# Side-chain changes in a nanobody against a Thermoproteus DUF2175 protein

The starting design was a nanobody that lay across strands and neighbouring helices of its target, a DUF2175 domain-containing protein from Thermoproteus. All structures and binding effects described here were predicted by computation, and none was measured in a laboratory.

Target sequence: MKKWVCYVCGKDIVEGQMFTFTNKGPVHQACLQRAIAPKLYQSATDAALFELLSLANEGIVKIKSLEELIADEEAKRLAAEFRKSLEGFAARLTNKLVERIGA

Starting nanobody: QVQLQESGGGLVQAGGSLRLSCAASGHTFSNYAMGWFRQAPGKEREFVGAITYNGGYTSYADSVKDRFTISRDNAKNTVYLEMNNLKPEDTAVYYCAAVRGGYFYEDDEDEYDYWGQGTQVTVSS

Modelled complex:
């Protein structure tokens, strides 16, 4: 499996790290936060959008770890469906945040 | 549920070009990341490339990088694979696949929720 490389720091995005995709490529959530922090703190809307993105990514990481523990195939598939739903929201939240901030 | 249908396969001379299409029907195509895979006779299916739900990011296997291009037209519910400078080793059945959530993982076929039937590409020497 090819691992993603963060476009901000140039380091690998490894299993267990929160990340998202932008039009510039994959990025650690922490690296994105650092890049947009000055504008993020100037808008309650942008801060809230980032908090929603963070919440989704925390869920994604947790669900991926739980998927490895689930032996029942139907239950495991249900967990994966939940994770993928959160990934969809994370992707759209990222796109909206980047659009607003111009990152 | 999403239904995927590849088209555009065929016989082509080495050095030639071919464009594959994958038409999607069913639920919202614009929420899905799309991938292309291929399987040569007697070999395991391998990743070719993928594109995020909005087309903002693409990734390719090293063996096809700089020769193949993936694009998508969400208004037409279609993803494309443009193959240039084709080589005999590119001969395979090509499959498109979809991932809910808009993200993709290159080498994890289990992450792809829906698969097309495949289209044959044959590159003659």
């Amino acid at each position: 499996m090819k691992k993603w490389v963060c476009y901000v720091c140039g380091k690998d995005i490894v299993e267990g790290q929160m990340f998202t995709f932008t039009n510039k490529g994959p990025v650690h959530q922490a690296c994105l936060q650092r890049a947009i922090a000055p504008k993020l703190y100037q808008s309650a809307t942008d801060a809230a959008l980032f908090e929603l993105l963070s919440l989704a990514n925390e869920g994604i990481v947790k669900i991926k770890s739980l998927e490895e523990l689930i032996a029942d195939e139907e239950a495991k598939r249900l967990a994966a469906e939940f994770r993928k739903s959160l990934e969809g929201f994370a992707a759209r939240l990222t796109n909206k945040l980047v659009e607003r901030i111009g990152a | 549920q999403v239904q995927l249908q590849e088209s555009g396969g065929g016989l082509v001379q080495a050095g030639g070009s071919l464009r594959l299409s994958c038409a999607a029907s069913g639920h919202t195509f614009s929420n899905y990341a799309m991938g292309w895979f291929r399987q040569a006779p007697g070999k395991e299916r391998e990743f070719v490339g993928a594109i995020t739900y909005n087309g903002g990011y693409t990734s390719y296997a090293d063996s096809v990088k700089d020769r193949f291009t993936i694009s998508r037209d969400n208004a037409k519910n279609t993803v494309y694979l443009e193959m240039n400078n084709l080589k005999p080793e590119d001969t395979a059945v090509y499959y498109c696949a979809a991932v809910r959530g808009g993200y993709f993982y290159e080498d994890d076929e289990d992450e792809y929720d829906y698969w097309g039937q495949g289209t044959q590409v044959t590159v003659s020497s």

Numbering is sequential along each chain and follows no antibody scheme. The nanobody's CDR2 loop rested on target strand residues W4 and F21. Its CDR3 loop ran from this aromatic surface to a charged helix bearing target R83, K84 and E87. Each trial altered the parent, the best design so far, and was compared with it. Changed residues always belong to the binder, and their contact partners to the target.

## Trial 1: G56->S, Y57->R, S59->A

In CDR2, G56 grazed target T22 and N23, Y57 packed against W4, F21, G25 and P26, and S59 against W4. Predicted affinity was lower after these changes. No reliable pose emerged, but a charged arginine may have been a poor cover for the largely nonpolar patch.

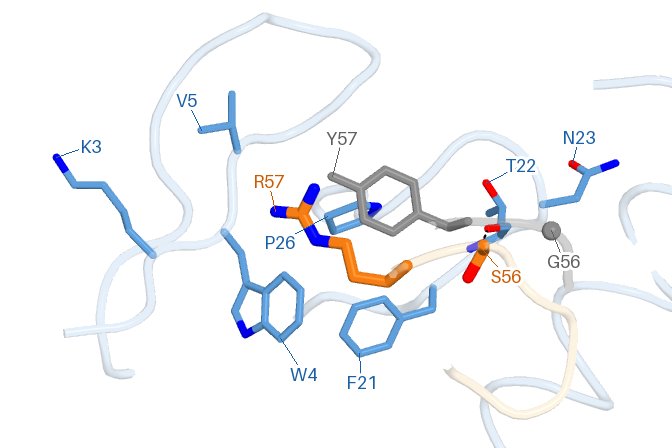
Y57->R and G56->S near target W4, F21, T22 and P26, with old side chains gray, new ones orange and target residues blue. Throughout, dashed lines are the polar contacts of just the one model drawn; only those that persist from model to model count as bonds in the text.

## Trial 2: N31->M, Y53->R, Y105->R

N31 in CDR1 had no steady partner, Y53 packed on target A91 and hydrogen-bonded to its backbone, and Y105 hydrogen-bonded to E87. The predicted effect was negative. The model could not place the variant confidently, so the cost of removing both tyrosines remained an inference.

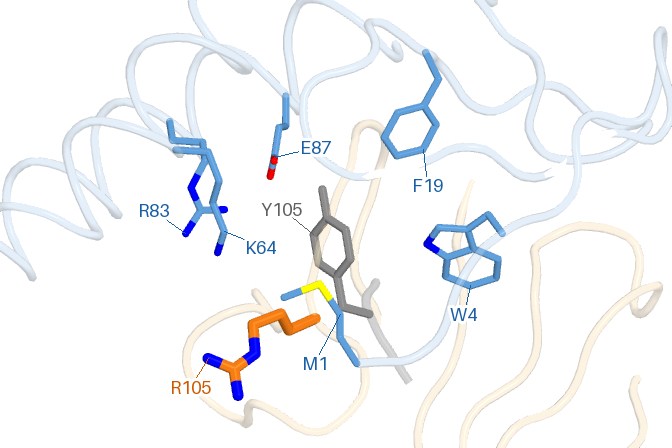
Y105->R near target K64, R83 and E87.

## Trial 3: N31->L, Y103->M, D113->G

N31 lacked a partner, whereas Y103 sat among target F19, F21, E87 and A91 and hydrogen-bonded to T20. D113 formed a salt bridge with K84. The changes were expected to reduce affinity, and the pose was uncertain. Methionine and glycine could not have supplied those polar side-chain bonds, which may have mattered.

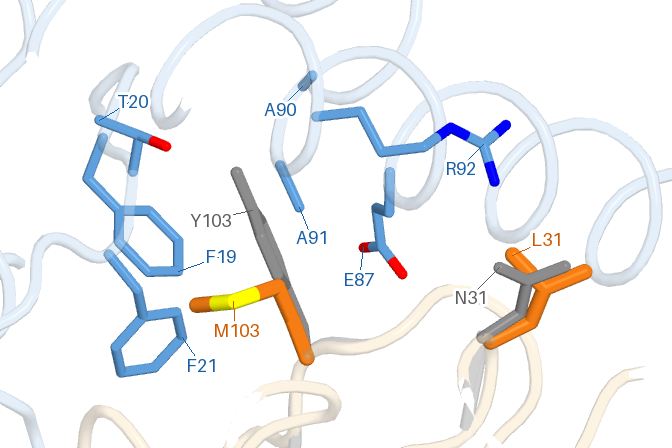
Y103->M and N31->L, laid onto the parent's pose, near target F19, F21, E87 and R92.

## Trial 4: N31->Y, G56->Y, D108->K, E111->R

N31 and D108 had no lasting contacts, and G56 only brushed the target. E111 formed salt bridges with target R83 and K84, though it lay close to acidic E67. This variant was less likely to bind, by the model, and had no dependable pose. Arginine at 111 plausibly turned attraction to the basic pair into repulsion.

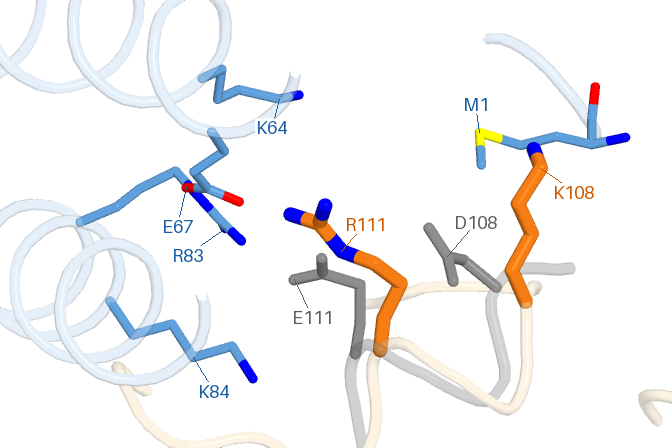
E111->R and D108->K, laid onto the parent's pose, near target E67, R83 and K84.

## Trial 5: R100->E, Y103->R, E106->I

Within CDR3, R100 paired with target E81 and packed on K84, Y103 lay against F19, F21, E87 and A91, and E106 formed a salt bridge with K2. Predicted affinity was far higher, and the variant became the parent.

The pose shifted. E100 now lay against target G88 and R92, while R103 kept much of the tyrosine's packing and hydrogen-bonded to N57 and the F19 backbone. I106 had no steady contact. Binder S30 and N31 gained hydrogen bonds to target N95, while Y53, G101 and Y105 lost their earlier ones. Arginine's reach and an acid beside basic R92 probably suited the new seating, although no change was tested alone.

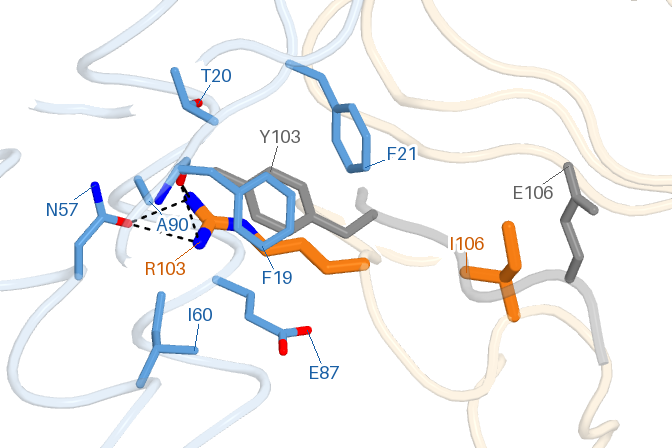
Y103->R and E106->I, with target F19, F21, N57 and E87.

## Trial 6: E100->K, G101->Y, Y105->N

E100 rested on target G88 and R92, G101 skimmed the same helix, and Y105 packed on K64 and R83. The changes were predicted to be strongly deleterious. Y101 packed against G88, A91 and R92, but K100 lost steady contact, N105 scarcely reached the target, and CDR1 released R92 and N95. Added bulk and a positive charge near R92 may have displaced the loops.

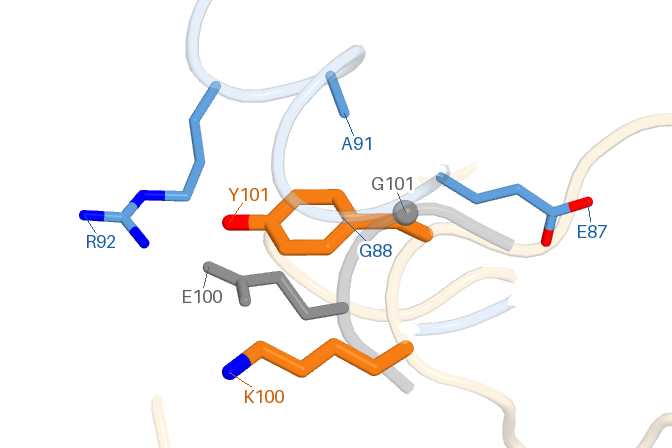
G101->Y and E100->K beside target E87, G88, A91 and R92.

## Trial 7: G56->Q, R103->G, Y105->T

G56 lightly touched target T22, G25 and P26, R103 bonded to N57 and the F19 backbone, and Y105 leaned on K64 and R83. The model gave this combination lower affinity. Q56 reached N23, but G103 only grazed E87 and T105 had no steady partner. Shortening both CDR3 side chains probably cost more than the new contacts returned.

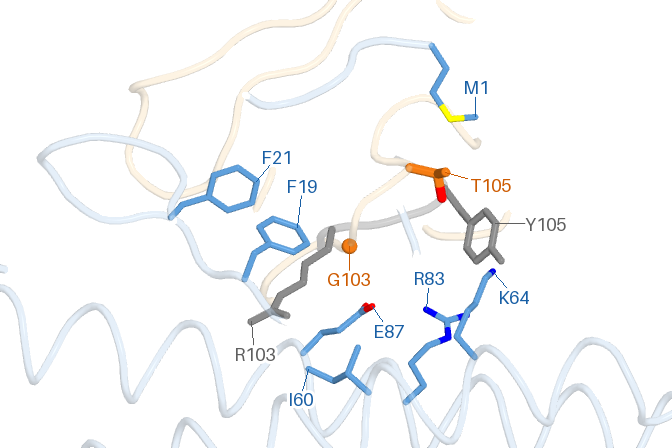
R103->G and Y105->T near target F19, K64, R83 and E87.

## Trial 8: Y53->W, Y57->V, E100->G

Y53 now hydrogen-bonded to target T20 and the F21 backbone, Y57 covered W4 and F21, and E100 met G88 and R92. The predicted effect was strongly negative, with no trustworthy pose. Loss of the Y53 hydroxyl or of the acid near R92 could have been responsible, but the changes could not be separated.

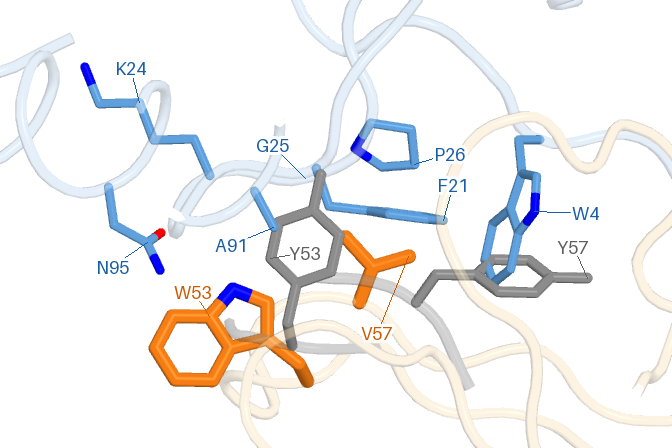
Y53->W and Y57->V near target W4, F21, P26 and A91.

## Trial 9: N54->G, F104->L, D113->W

N54 hydrogen-bonded to the target F21 backbone, F104 packed on W4, F19 and K64, and D113 paired with K84. Together the changes were expected to enhance affinity, and they were carried forward.

L104 settled against target M1, E15 and F19 and made a backbone hydrogen bond with K2, while W113 packed on K84. G54 made only slight contact, but nearby Y57 gained hydrogen bonds to the backbone of target T22, N23 and G25. Glycine's flexibility may have let CDR2 fit more closely.

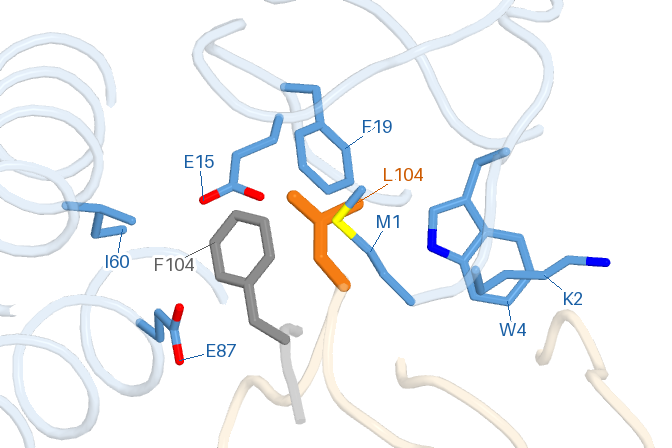
F104->L among target M1, K2, W4, E15 and F19.

## Trial 10: T52->V, Y57->R, G102->V

T52 packed on target W4 and F21, Y57 covered both while making its backbone bonds, and G102 brushed F21. Predicted affinity fell sharply. V52 kept the threonine's partners and V102 met F19, but R57 retained only G25 and P26. Losing both the aromatic packing and the hydrogen bonds at 57 was a likely contributor.

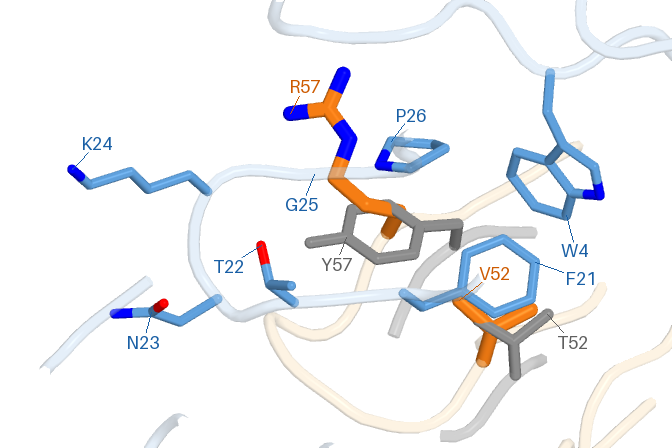
Y57->R and T52->V near target W4, F21, G25 and P26.

## Trial 11: Y53->H, Y57->K, G101->R

Y53 bonded to target T20, Y57 lay over W4 and F21, and G101 grazed E87, G88 and A91. By the model, the variant was much less likely to bind, and its placement was unresolved. Lysine may have suited the aromatic patch as poorly as arginine, and a large residue at 101 may have crowded the helix.

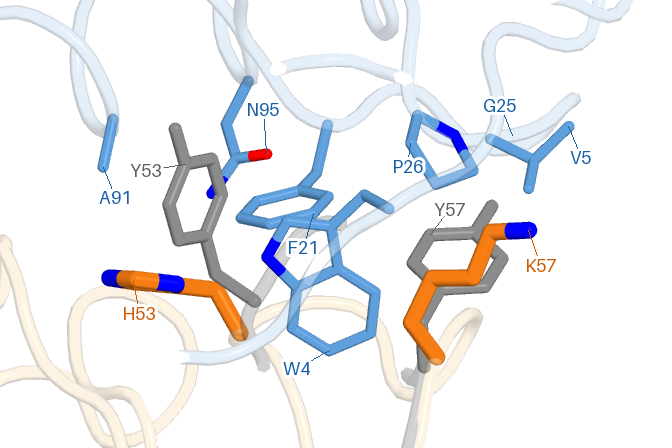
Y57->K and Y53->H, laid onto the parent's pose, near target W4, F21 and A91.

## Trial 12: R103->H, Y105->F, D110->Q, E111->W

R103 bonded to target W4, F19 and N57, and Y105 to E15. D110 made a backbone hydrogen bond with K84, and E111 a salt bridge with R83. These changes were expected to reduce affinity greatly. No convincing pose was found, though a shorter residue at 103, a missing hydroxyl and two lost acids could all have weakened the polar contacts.

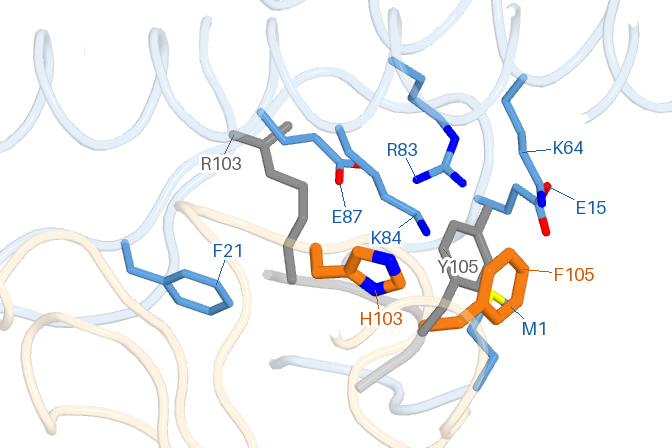
R103->H and Y105->F, laid onto the parent's pose, near target E15, F21, K64 and E87.

## Trial 13: S30->T, T52->S, S59->P

The backbone of S30 hydrogen-bonded to target N95, T52 touched W4 and F21, and S59 touched K2. The predicted effect was large and negative, leaving no reliable pose. Serine offered less nonpolar surface than threonine, and proline might have distorted the binder strand that follows the CDR2 turn.

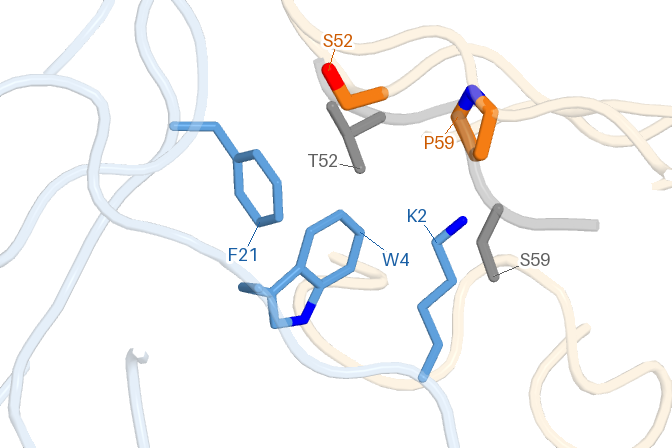
T52->S and S59->P near target K2, W4 and F21.

## Trial 14: T52->V, D110->W, E111->S

T52 lay on target W4 and F21, D110 bonded to K84 through its backbone, and E111 paired with R83. Predicted affinity was much lower. V52 and W110 preserved the old contacts, but S111 lost the salt bridge, and binder Y57 lost its bonds to target T22 and N23. Removing acids beside the basic helix was a plausible cause. Valine at 52, shared with trial 10, could also have contributed.

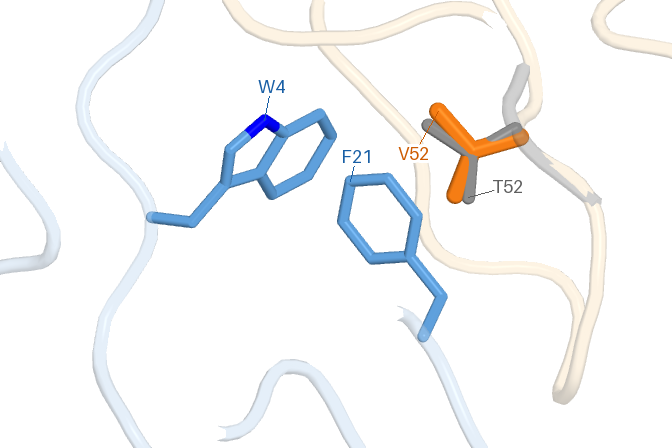
T52->V against target W4 and F21.

## Trial 15: T52->M, Y57->V, L104->F, W113->D

T52 and Y57 shared target W4 and F21, with Y57 also bonding to the backbone nearby. L104 contacted M1, K2, E15 and F19, and W113 rested on K84. The combination was predicted to be beneficial and replaced the parent.

M52 and V57 both packed on W4 and F21, perhaps with the longer methionine compensating for the smaller valine. Valine had also appeared in trial 8, so its value seemed to depend on the accompanying changes. F104 spread across target K2, W4, I13, V14, E15 and F19, and D113 regained the K84 salt bridge. These two changes reversed substitutions from trial 9, suggesting that neither leucine nor tryptophan had been essential.

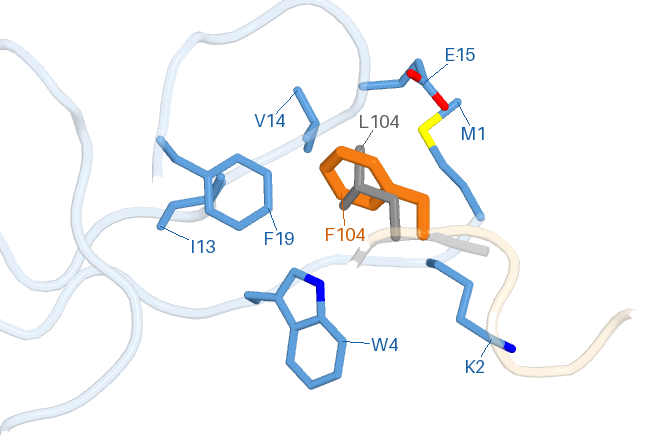
L104->F among target K2, W4, I13, V14, E15 and F19.

## Trial 16: Y53->W, R103->W, F104->Y

Y53 bonded to target T20, R103 to N57, W4 and F19, and F104 lay between W4, V14 and F19. The predicted effect was negative. W53 and W103 packed broadly but lost the hydrogen bonds to T20 and N57, respectively. Y104 moved from W4 toward I60 and K64, and binder Y105 lost its bond to target E15. Extra aromatic bulk apparently did not replace the specific interactions.

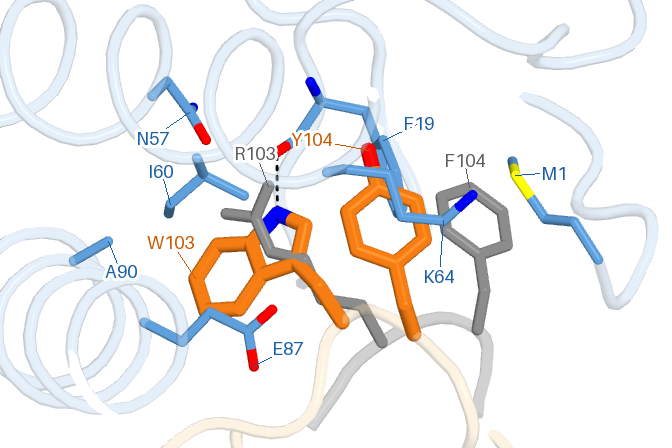
R103->W and F104->Y near target F19, N57, I60, K64 and E87.

## The final design and the target's preferences

The best design overall came from trial 15. It had a confidently modelled interface and far higher predicted affinity than the start, from which it differed by T52->M, N54->G, Y57->V, R100->E, Y103->R and E106->I.

Final nanobody: QVQLQESGGGLVQAGGSLRLSCAASGHTFSNYAMGWFRQAPGKEREFVGAIMYGGGVTSYADSVKDRFTISRDNAKNTVYLEMNNLKPEDTAVYYCAAVEGGRFYIDDEDEYDYWGQGTQVTVSS

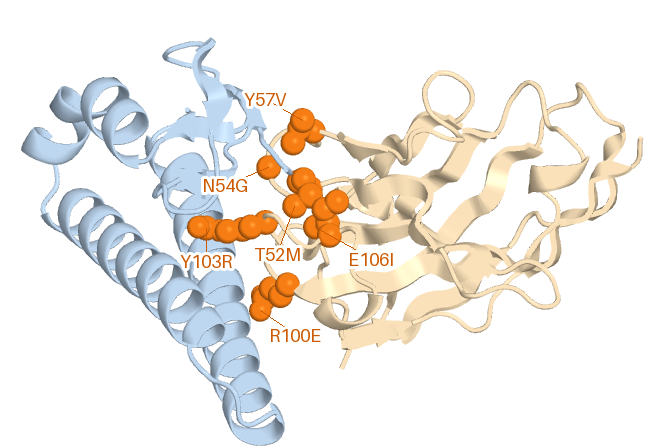
The final complex, with the target pale blue, the binder pale orange and side chains that differ from the start as orange spheres.

Because changes were always made in groups, the preferences at single positions remained inferences. The predictions favored nonpolar cover for target W4 and F21 from binder M52 and V57, with F104 packing against W4 and F19. They also favored side chains that both packed and hydrogen-bonded: binder Y53 to target T20, R103 to N57 and the F19 backbone, and Y105 to E15 and K64. Along the basic helix they favored acids, with binder E100, E111 and D113 paired to target R92, R83 and K84, respectively. Binder S30 and N31 held target N95 at the edge of the site.

The predictions disfavored variants with a positive charge at binder position 57, a large side chain in place of G101, or any tested replacement of Y53, E100, R103, Y105 or E111.